Q: The target is an RlpA-like protein double-psi beta-barrel domain-containing protein from Agaricomycetes: MVFYLNQSVLPCLALSFGMVKALTGEATWYTPNGGLGACGAPLQNFEHIVALSSDQYAKGSTCGRRVQVYYKEKSVVATVGDLCPGCGPNSLDLTSSAFEKLTSLDDGRILVTWHYA

The starting binder is a nanobody, numbered sequentially along its chain: QVQLQESGGGLVQPGGSLRLSCAASGFDGSLLYSSWVRQAPGEGREWVSDINWDDGSTYYADSVKGRFTIARDNVKNTLYLLMDSLKSDDTAVYYCARKNLYPDTGDRIYYWGQGTQVTVSS

Modelled complex:
Amino acid sequence: MVFYLNQSVLPCLALSFGMVKALTGEATWYTPNGGLGACGAPLQNFEHIVALSSDQYAKGSTCGRRVQVYYKEKSVVATVGDLCPGCGPNSLDLTSSAFEKLTSLDDGRILVTWHYA
Amino acid sequence: QVQLQESGGGLVQPGGSLRLSCAASGFDGSLLYSSWVRQAPGEGREWVSDINWDDGSTYYADSVKGRFTIARDNVKNTLYLLMDSLKSDDTAVYYCARKNLYPDTGDRIYYWGQGTQVTVSS
């Protein structure tokens, strides 16, 4: 089995893997309290949900995808379930339970790196 | 109790202008920011603009930058979206939203209006 002979697939895959960079943006937190998310499901504070900025929400096309979010030595995985109306580009509003995996809720707004998982 | 009420939508020709209003009442928490979000037929919601409460900074989606202006009137507790040079792509239901902080419970809660229809005929 020689994947090296399929250059159009292998180079794209290798370039994507080697060229993939995390997005940089701000993370805040919110408490949906069972409210209906933009992706169509009720959202609870204990779920690890992300409300994406509109550029990444992409009119709902990213609903259900997962993101890995990094802050210092911490990380969390969250599922796209909502739109953040007040988020700038590449920015995230996490459920309080997800944000707490990164830092204290009192920090409020932090600079993160993240990627789709 | 808490209410966001949009108004000012309607039918307009391409190149026309509209002013949307969002009156807020019944809120007892602190306002973090206010936003306009739209939803075109058959699509998900799309962020349009926001205004940060703390520093008054305004932000716009690329698709509306230079044509739309977000503004607020703190005395009337009203959010505005001034829309100029309207295109058929701007046809949507426009929602206002606000994010409140409740220091007593620590909750940060989004509130959404019911929406106002903007139709740009072409």

A: All structures and binding outcomes here are computed predictions, not measurements.

Q: After the binder replacements Ser35Val, Gly106Ser and Arg108Thr, does it attach better than before?

A: No, it is predicted to attach less well. Originally, Ser35 in CDR1 rests on target Pro85, and Gly106 in CDR3 grazes target Trp29. Binder Arg108 lies against target Trp29 and Tyr30 while its backbone hydrogen-bonds to Thr31. A short threonine may cover those rings poorly, but the variant cannot be placed reliably, and no single replacement can be blamed.

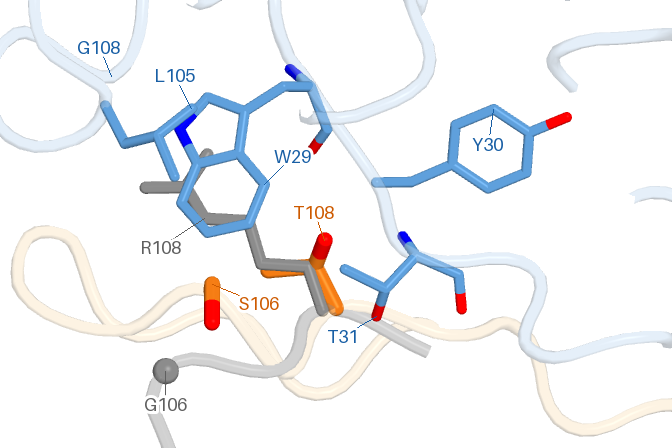
Arg108Thr and Gly106Ser are overlaid on the earlier pose, with old side chains gray, new ones orange and target residues, including Trp29, Tyr30 and Thr31, blue. Each close-up shows one of several predicted models, with close polar atoms joined by dashes; the discussion ignores those that don't recur across predictions.

Q: Does Tyr110Glu damage the starting design's binding?

A: It does; predicted binding suffers. Tyr110 in CDR3 contacts target Tyr30, Pro85 and Asp93, hydrogen-bonding to the last. Glutamate's position is uncertain, but it removes the ring and probably brings a negative charge near that aspartate.

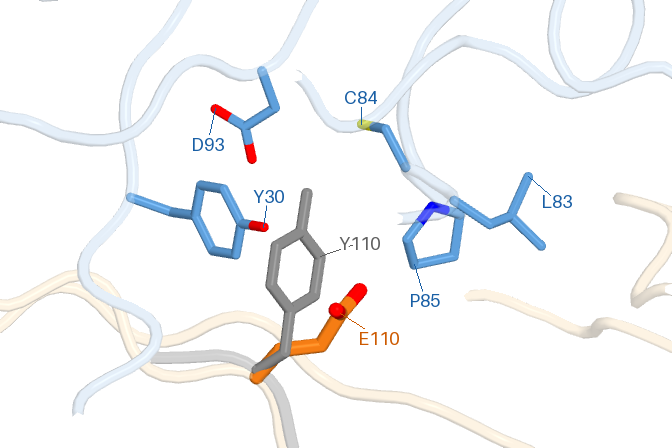
Tyr110Glu is overlaid on the earlier pose beside target Tyr30, Pro85 and Asp93.

Q: Is a design combining Tyr33Gln and Tyr110Glu a stronger binder than the start?

A: No, it is predicted to be weaker. Besides losing the ring at 110, the binder gives up the CDR1 ring that covers target Gly86. No dependable complex emerges, and since Tyr110Glu is unfavorable alone, glutamine's share is unclear.

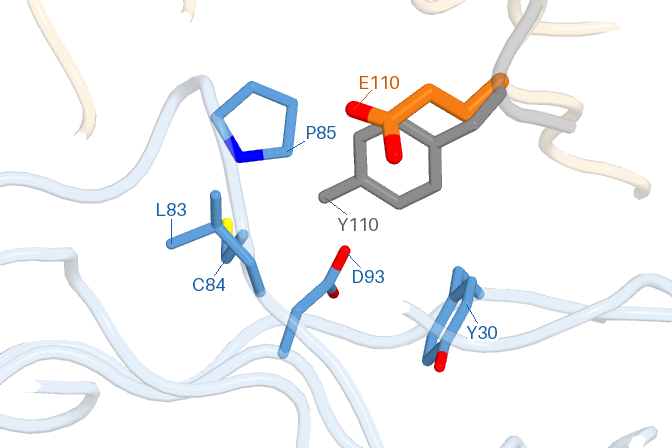
Tyr110Glu is superimposed on the earlier pose near target Tyr30, Cys84 and Asp93.

Q: Are Ile109Tyr and Tyr110Pro likely to reinforce the interaction?

A: No, they are expected to undermine it. Binder Ile109 only brushes target Thr31 and Asn33, so it has little contact to lose. Proline at 110 removes tyrosine's ring and hydroxyl and may distort CDR3, though the binding geometry is unresolved and either replacement could contribute.

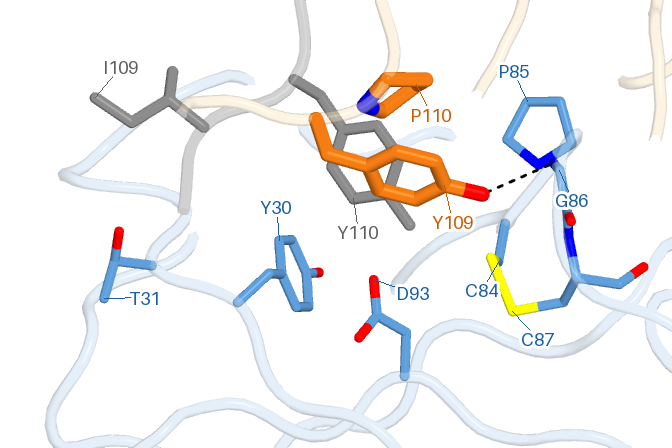
Tyr110Pro and Ile109Tyr appear with target Tyr30, Thr31, Pro85 and Asp93.

Q: How do Gly106Tyr and Arg108Asn alter recognition of the target?

A: Predicted recognition worsens. The binder's tiny glycine beside target Trp29 becomes bulky, while its long arginine along target Trp29 and Tyr30 becomes short. Crowding and lost packing are both plausible, but there is no trustworthy pose to distinguish them.

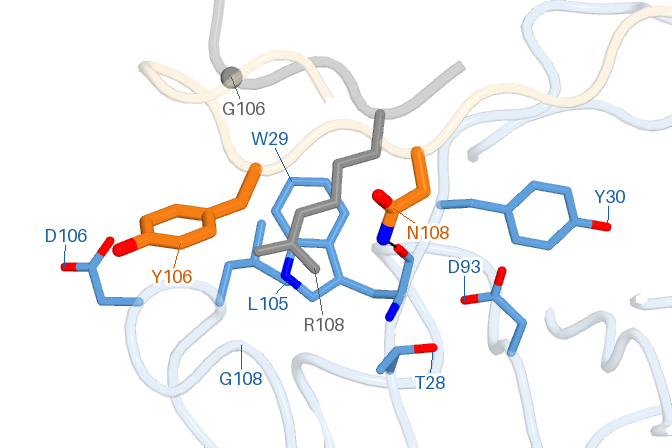
Arg108Asn and Gly106Tyr appear with target Thr28, Trp29 and Tyr30.

Q: Does Gly106Leu alone improve, impair or maintain binding?

A: It is predicted to impair binding, so the start remains the best design so far. Glycine's faint contact with target Trp29 hardly explains this, and leucine's contacts are uncertain. The loop may need glycine's small size or backbone freedom.

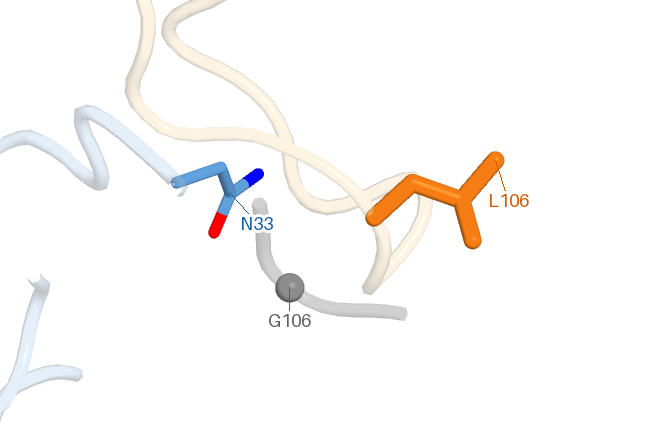
Gly106Leu is overlaid on the earlier pose near target Asn33.

Q: With Tyr33Trp and Ala97Arg, does the binder attach better?

A: Yes, it is predicted to attach far better, and this becomes the best design so far. Where tyrosine covers target Gly86, the broader tryptophan covers Pro85 too. Proline rings and exposed glycine backbone both suit a flat aromatic face.

At the base of CDR3, Arg97 keeps alanine's contact with target Pro85 and adds a salt bridge to Asp82 and a hydrogen bond to the Leu83 backbone. Binder Tyr110 shifts from target Pro85 toward Ala51 and Asp82, and binder Trp112 gains a hydrogen bond to the target's Leu36 backbone. Either replacement, or both, could drive the gain.

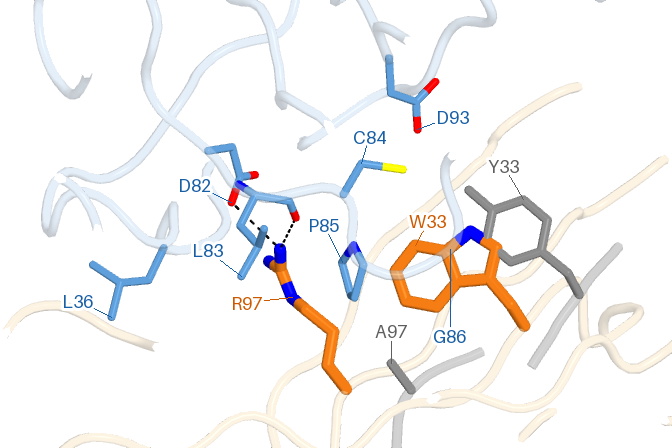
Tyr33Trp and Ala97Arg appear with target Asp82, Leu83, Pro85 and Gly86.

Q: Does adding Arg108His to that design damage binding?

A: It does; predicted binding suffers greatly, and the replacement is dropped. Arginine's contacts with target Trp29, Tyr30 and Thr31 give way to an uncertain arrangement, which leaves the reason unclear.

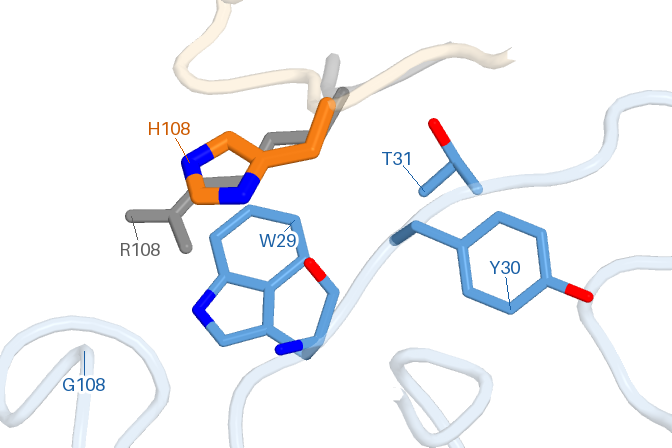
Arg108His appears with target Trp29, Tyr30 and Thr31.

Q: Is a variant with Arg97Ala, Asn100Val and Arg108His stronger than the best design so far?

A: Yes, it is predicted to be far stronger, and all three replacements carry forward alongside Trp33. His108 keeps the packing against target Trp29 and Tyr30 and the backbone bonds to Thr31, adding a hydrogen bond to the Trp29 backbone. Binder Trp47 gains a hydrogen bond to the target's Pro85 backbone, and binder Asp107 gains one to target Asn33.

Meanwhile, the restored Ala97 gives up arginine's polar bonds and only grazes target Pro85, and binder Trp112 loses target Leu36 and Ala38. Binder position 100 has no steady contact before or after. Since histidine alone fares badly, its effect apparently depends on position 97, position 100 or both, perhaps through the shape of CDR3.

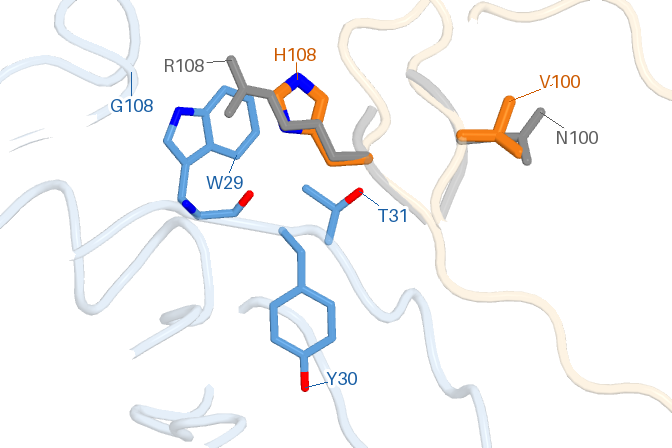
Arg108His and Asn100Val appear with target Trp29, Tyr30 and Thr31.

Q: Is Trp33Leu likely to reinforce this design's interaction?

A: No, it is expected to undermine it severely. Tryptophan spans target Pro85 and Gly86, whereas the leucine variant has no reliable placement. Hydrophobicity without a broad, flat face seems insufficient.

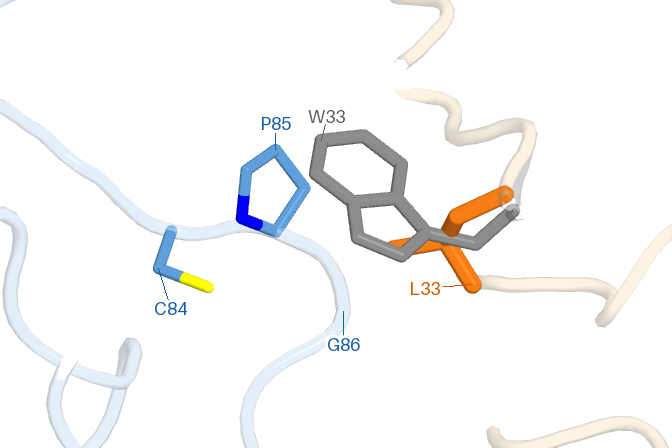
Trp33Leu appears with target Cys84, Pro85 and Gly86.

Q: How do His108Val, Ile109Val and Tyr110Leu alter recognition?

A: Modelled recognition worsens sharply. Val108 keeps the backbone bonds to target Thr31 and still touches Trp29, but loses the Tyr30 contact and the hydrogen bond to Trp29. Val109, like isoleucine, skims target Thr31 and Asn33. Leu110 retains only target Tyr30, losing Ala51, Asp82, Cys84 and the hydrogen bond to Asp93.

The recently gained bonds from binder Trp47 and Asp107 also disappear, and new contacts with target Thr28, Ala38 and Asp82 do not compensate. Together, the smaller aliphatic side chains seem unable to replace rings that both pack and hydrogen-bond.

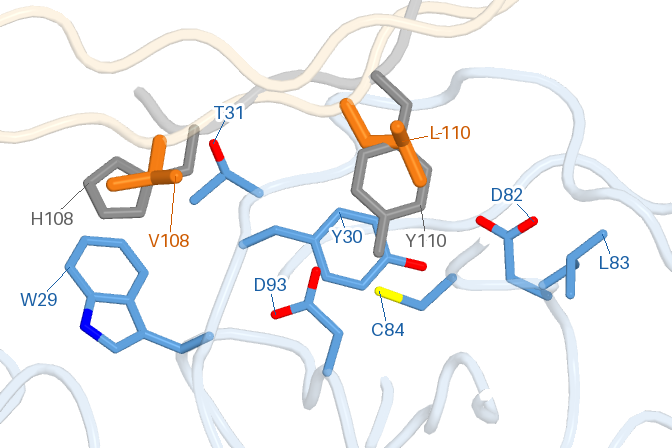
Tyr110Leu and His108Val appear with target Trp29, Tyr30, Asp82 and Asp93.

Q: Does Trp33Tyr improve, impair or maintain binding?

A: It is predicted to impair binding heavily. Restoring the original tyrosine leaves the complex poorly defined. This isolates tryptophan's value in the present design, which probably comes from its wider reach across target Pro85 and Gly86.

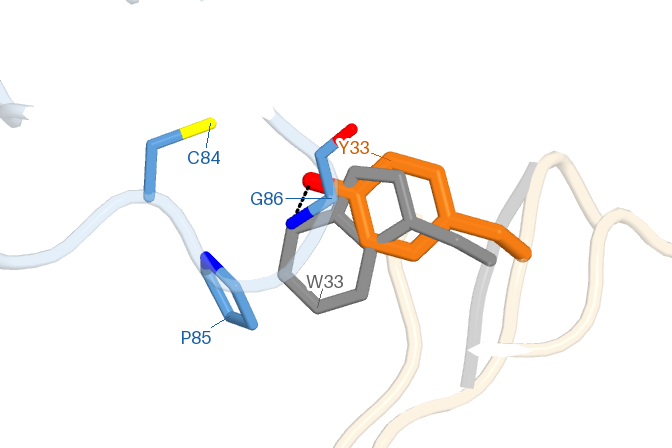
Trp33Tyr appears with target Cys84, Pro85 and Gly86.

Q: After His108Asp, does the binder attach better?

A: No, it is predicted to attach far less well. Histidine lies against target Trp29 and Tyr30 and bonds to the Trp29 backbone. Aspartate cannot be positioned with confidence, but a short, charged carboxylate is probably a poor partner for those rings.

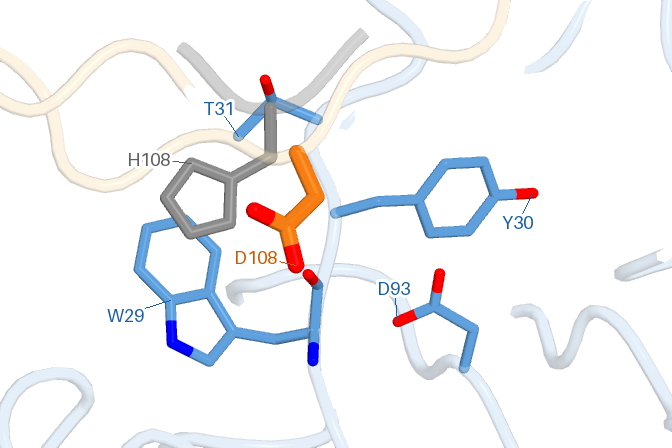
His108Asp is overlaid on the earlier pose beside target Trp29, Tyr30 and Asp93.

Q: Do Ser35Arg, Ile109Ala and Tyr110Asp damage binding?

A: They do; computed binding suffers badly. With no settled pose, the causes are inferences: arginine may crowd target Pro85 where serine fits, and aspartate may repel target Asp82 and Asp93, both contacted by tyrosine. Binder Ile109 has only glancing contacts to lose, but its replacement could also matter.

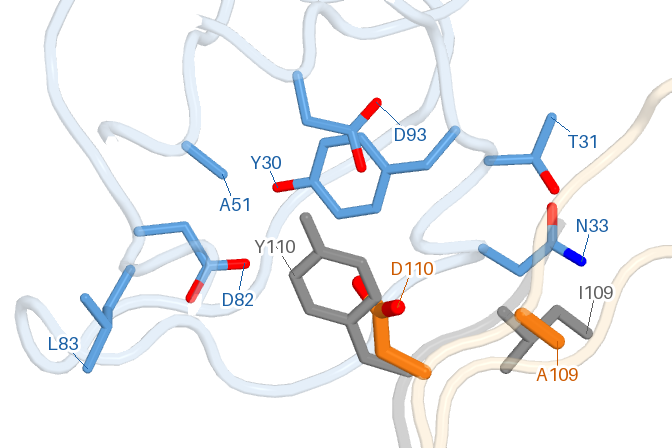
Tyr110Asp and Ile109Ala are overlaid on the earlier pose near target Asn33, Asp82 and Asp93.

Q: Is the Trp33His variant stronger than the best design so far?

A: No, it is predicted to be much weaker. No convincing arrangement replaces tryptophan's fit on target Pro85 and Gly86. Histidine is aromatic, but its ring is presumably too small or too polar here.

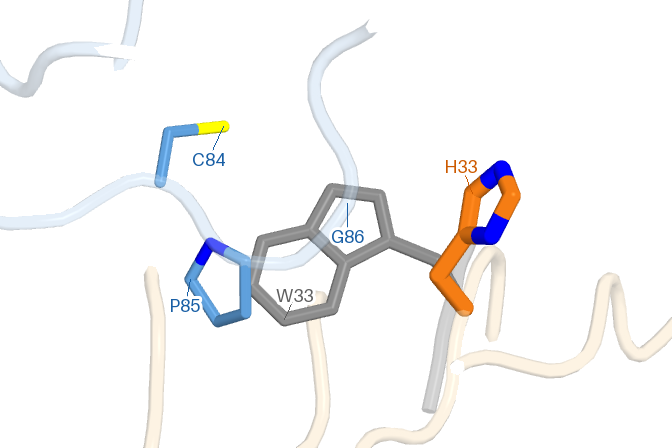
Trp33His appears with target Cys84, Pro85 and Gly86.

Q: Are Ser35Arg, Asp107Phe and Tyr110Ser likely to reinforce the interaction?

A: No, they are expected to undermine it greatly. Phenylalanine cannot reproduce aspartate's hydrogen bond to target Asn33, serine lacks tyrosine's reach toward target Asp93, and arginine again puts bulk near target Pro85. The new contacts are uncertain, and the effects cannot be separated.

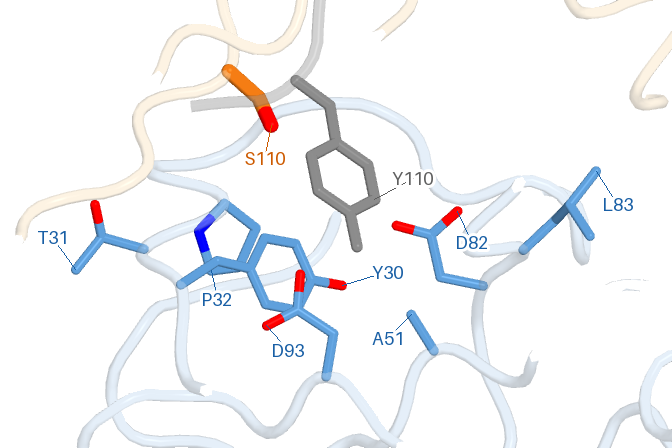
Tyr110Ser appears with target Tyr30, Ala51, Asp82 and Asp93.

Q: Does Trp33Ile improve, impair or maintain binding?

A: It is predicted to impair binding severely. Like the leucine variant, this one has no well-defined fit, suggesting again that a branched aliphatic group cannot cover target Pro85 and Gly86 as tryptophan does.

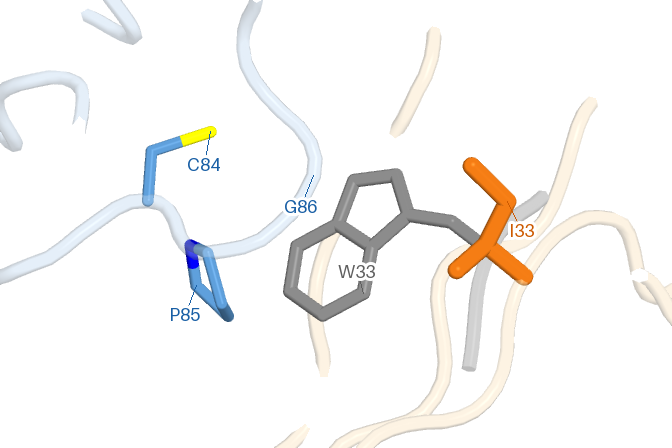
Trp33Ile appears with target Cys84, Pro85 and Gly86.

Q: How does Asp107Glu alter recognition?

A: Predicted recognition improves, making this the best design so far. Glutamate in CDR3 preserves the negative charge and the hydrogen bond to target Asn33, and binder Ile109 now settles against that same asparagine. The extra methylene may let the loop sit more comfortably while keeping the bond.

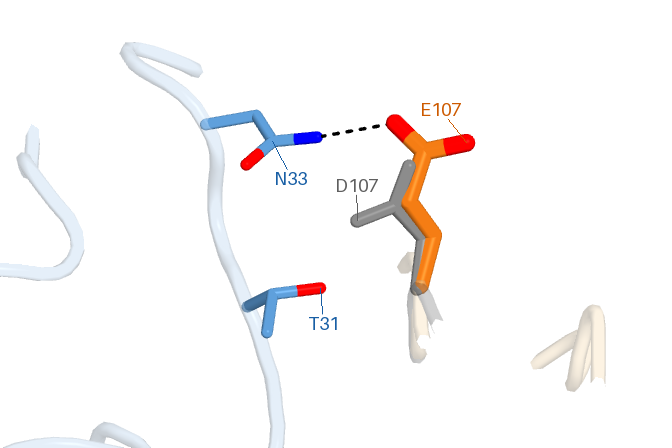
Asp107Glu appears with target Thr31 and Asn33.

Q: With Trp33Tyr and Lys99Phe, does that design attach better?

A: No, it is predicted to attach far less well, so neither is kept. Binder Trp33 by now covers target Cys84, Pro85 and Gly86. Lys99 in CDR3 hydrogen-bonds to the target's Trp29 backbone and forms a salt bridge with Asp93, which phenylalanine cannot do. The variant's pose is unreliable, and because Trp33Tyr is unfavorable alone in the earlier design, the cost of losing lysine is unknown.

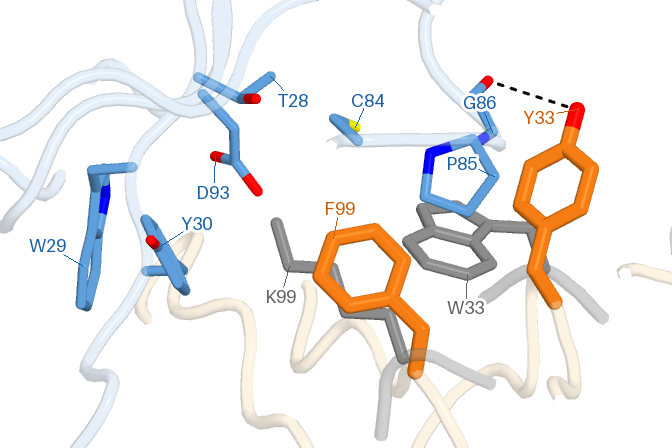
Trp33Tyr and Lys99Phe appear with target Trp29, Pro85, Gly86 and Asp93.

Q: Which design is best overall?

A: The one carrying Tyr33Trp, Asn100Val, Asp107Glu and Arg108His, which has a confidently modelled interface and is predicted to bind far better than the start: QVQLQESGGGLVQPGGSLRLSCAASGFDGSLLWSSWVRQAPGEGREWVSDINWDDGSTYYADSVKGRFTIARDNVKNTLYLLMDSLKSDDTAVYYCARKVLYPDTGEHIYYWGQGTQVTVSS

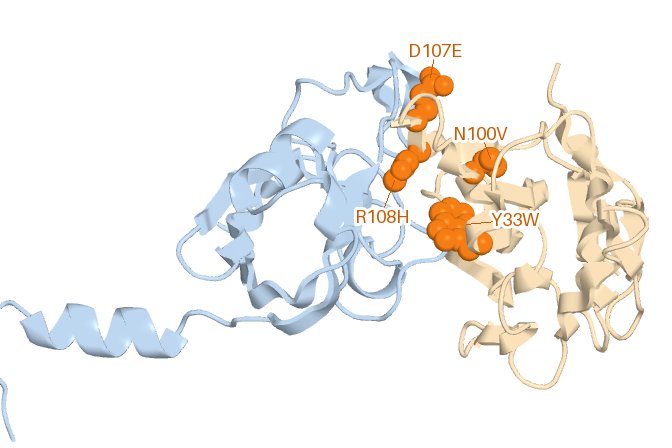
The whole final complex shows the target in pale blue and the binder in pale orange, with side chains that differ from the start as orange spheres.

Q: What does this target want from a binder?

A: The predictions favor enclosing target Pro85 and its neighbors with tryptophan at binder position 33, supported by a small Ser35 and framework Val37, Trp47 and Trp112. Framework Glu43 and Glu46 meet target Lys59.

In CDR3, they favor Lys99's positive charge and Tyr110's ring and hydroxyl around target Asp93. Binder His108 suits the target's Trp29 to Thr31 stretch when accompanied by binder Ala97 and Val100, while binder Glu107 and Ile109 supply a hydrogen bond and packing at target Asn33.

On the binder, they argue against smaller side chains at 33, leucine in place of Gly106, aspartate at 108 and glutamate at 110. Every design lacking Tyr110 is predicted to bind worse, though most carry other replacements too.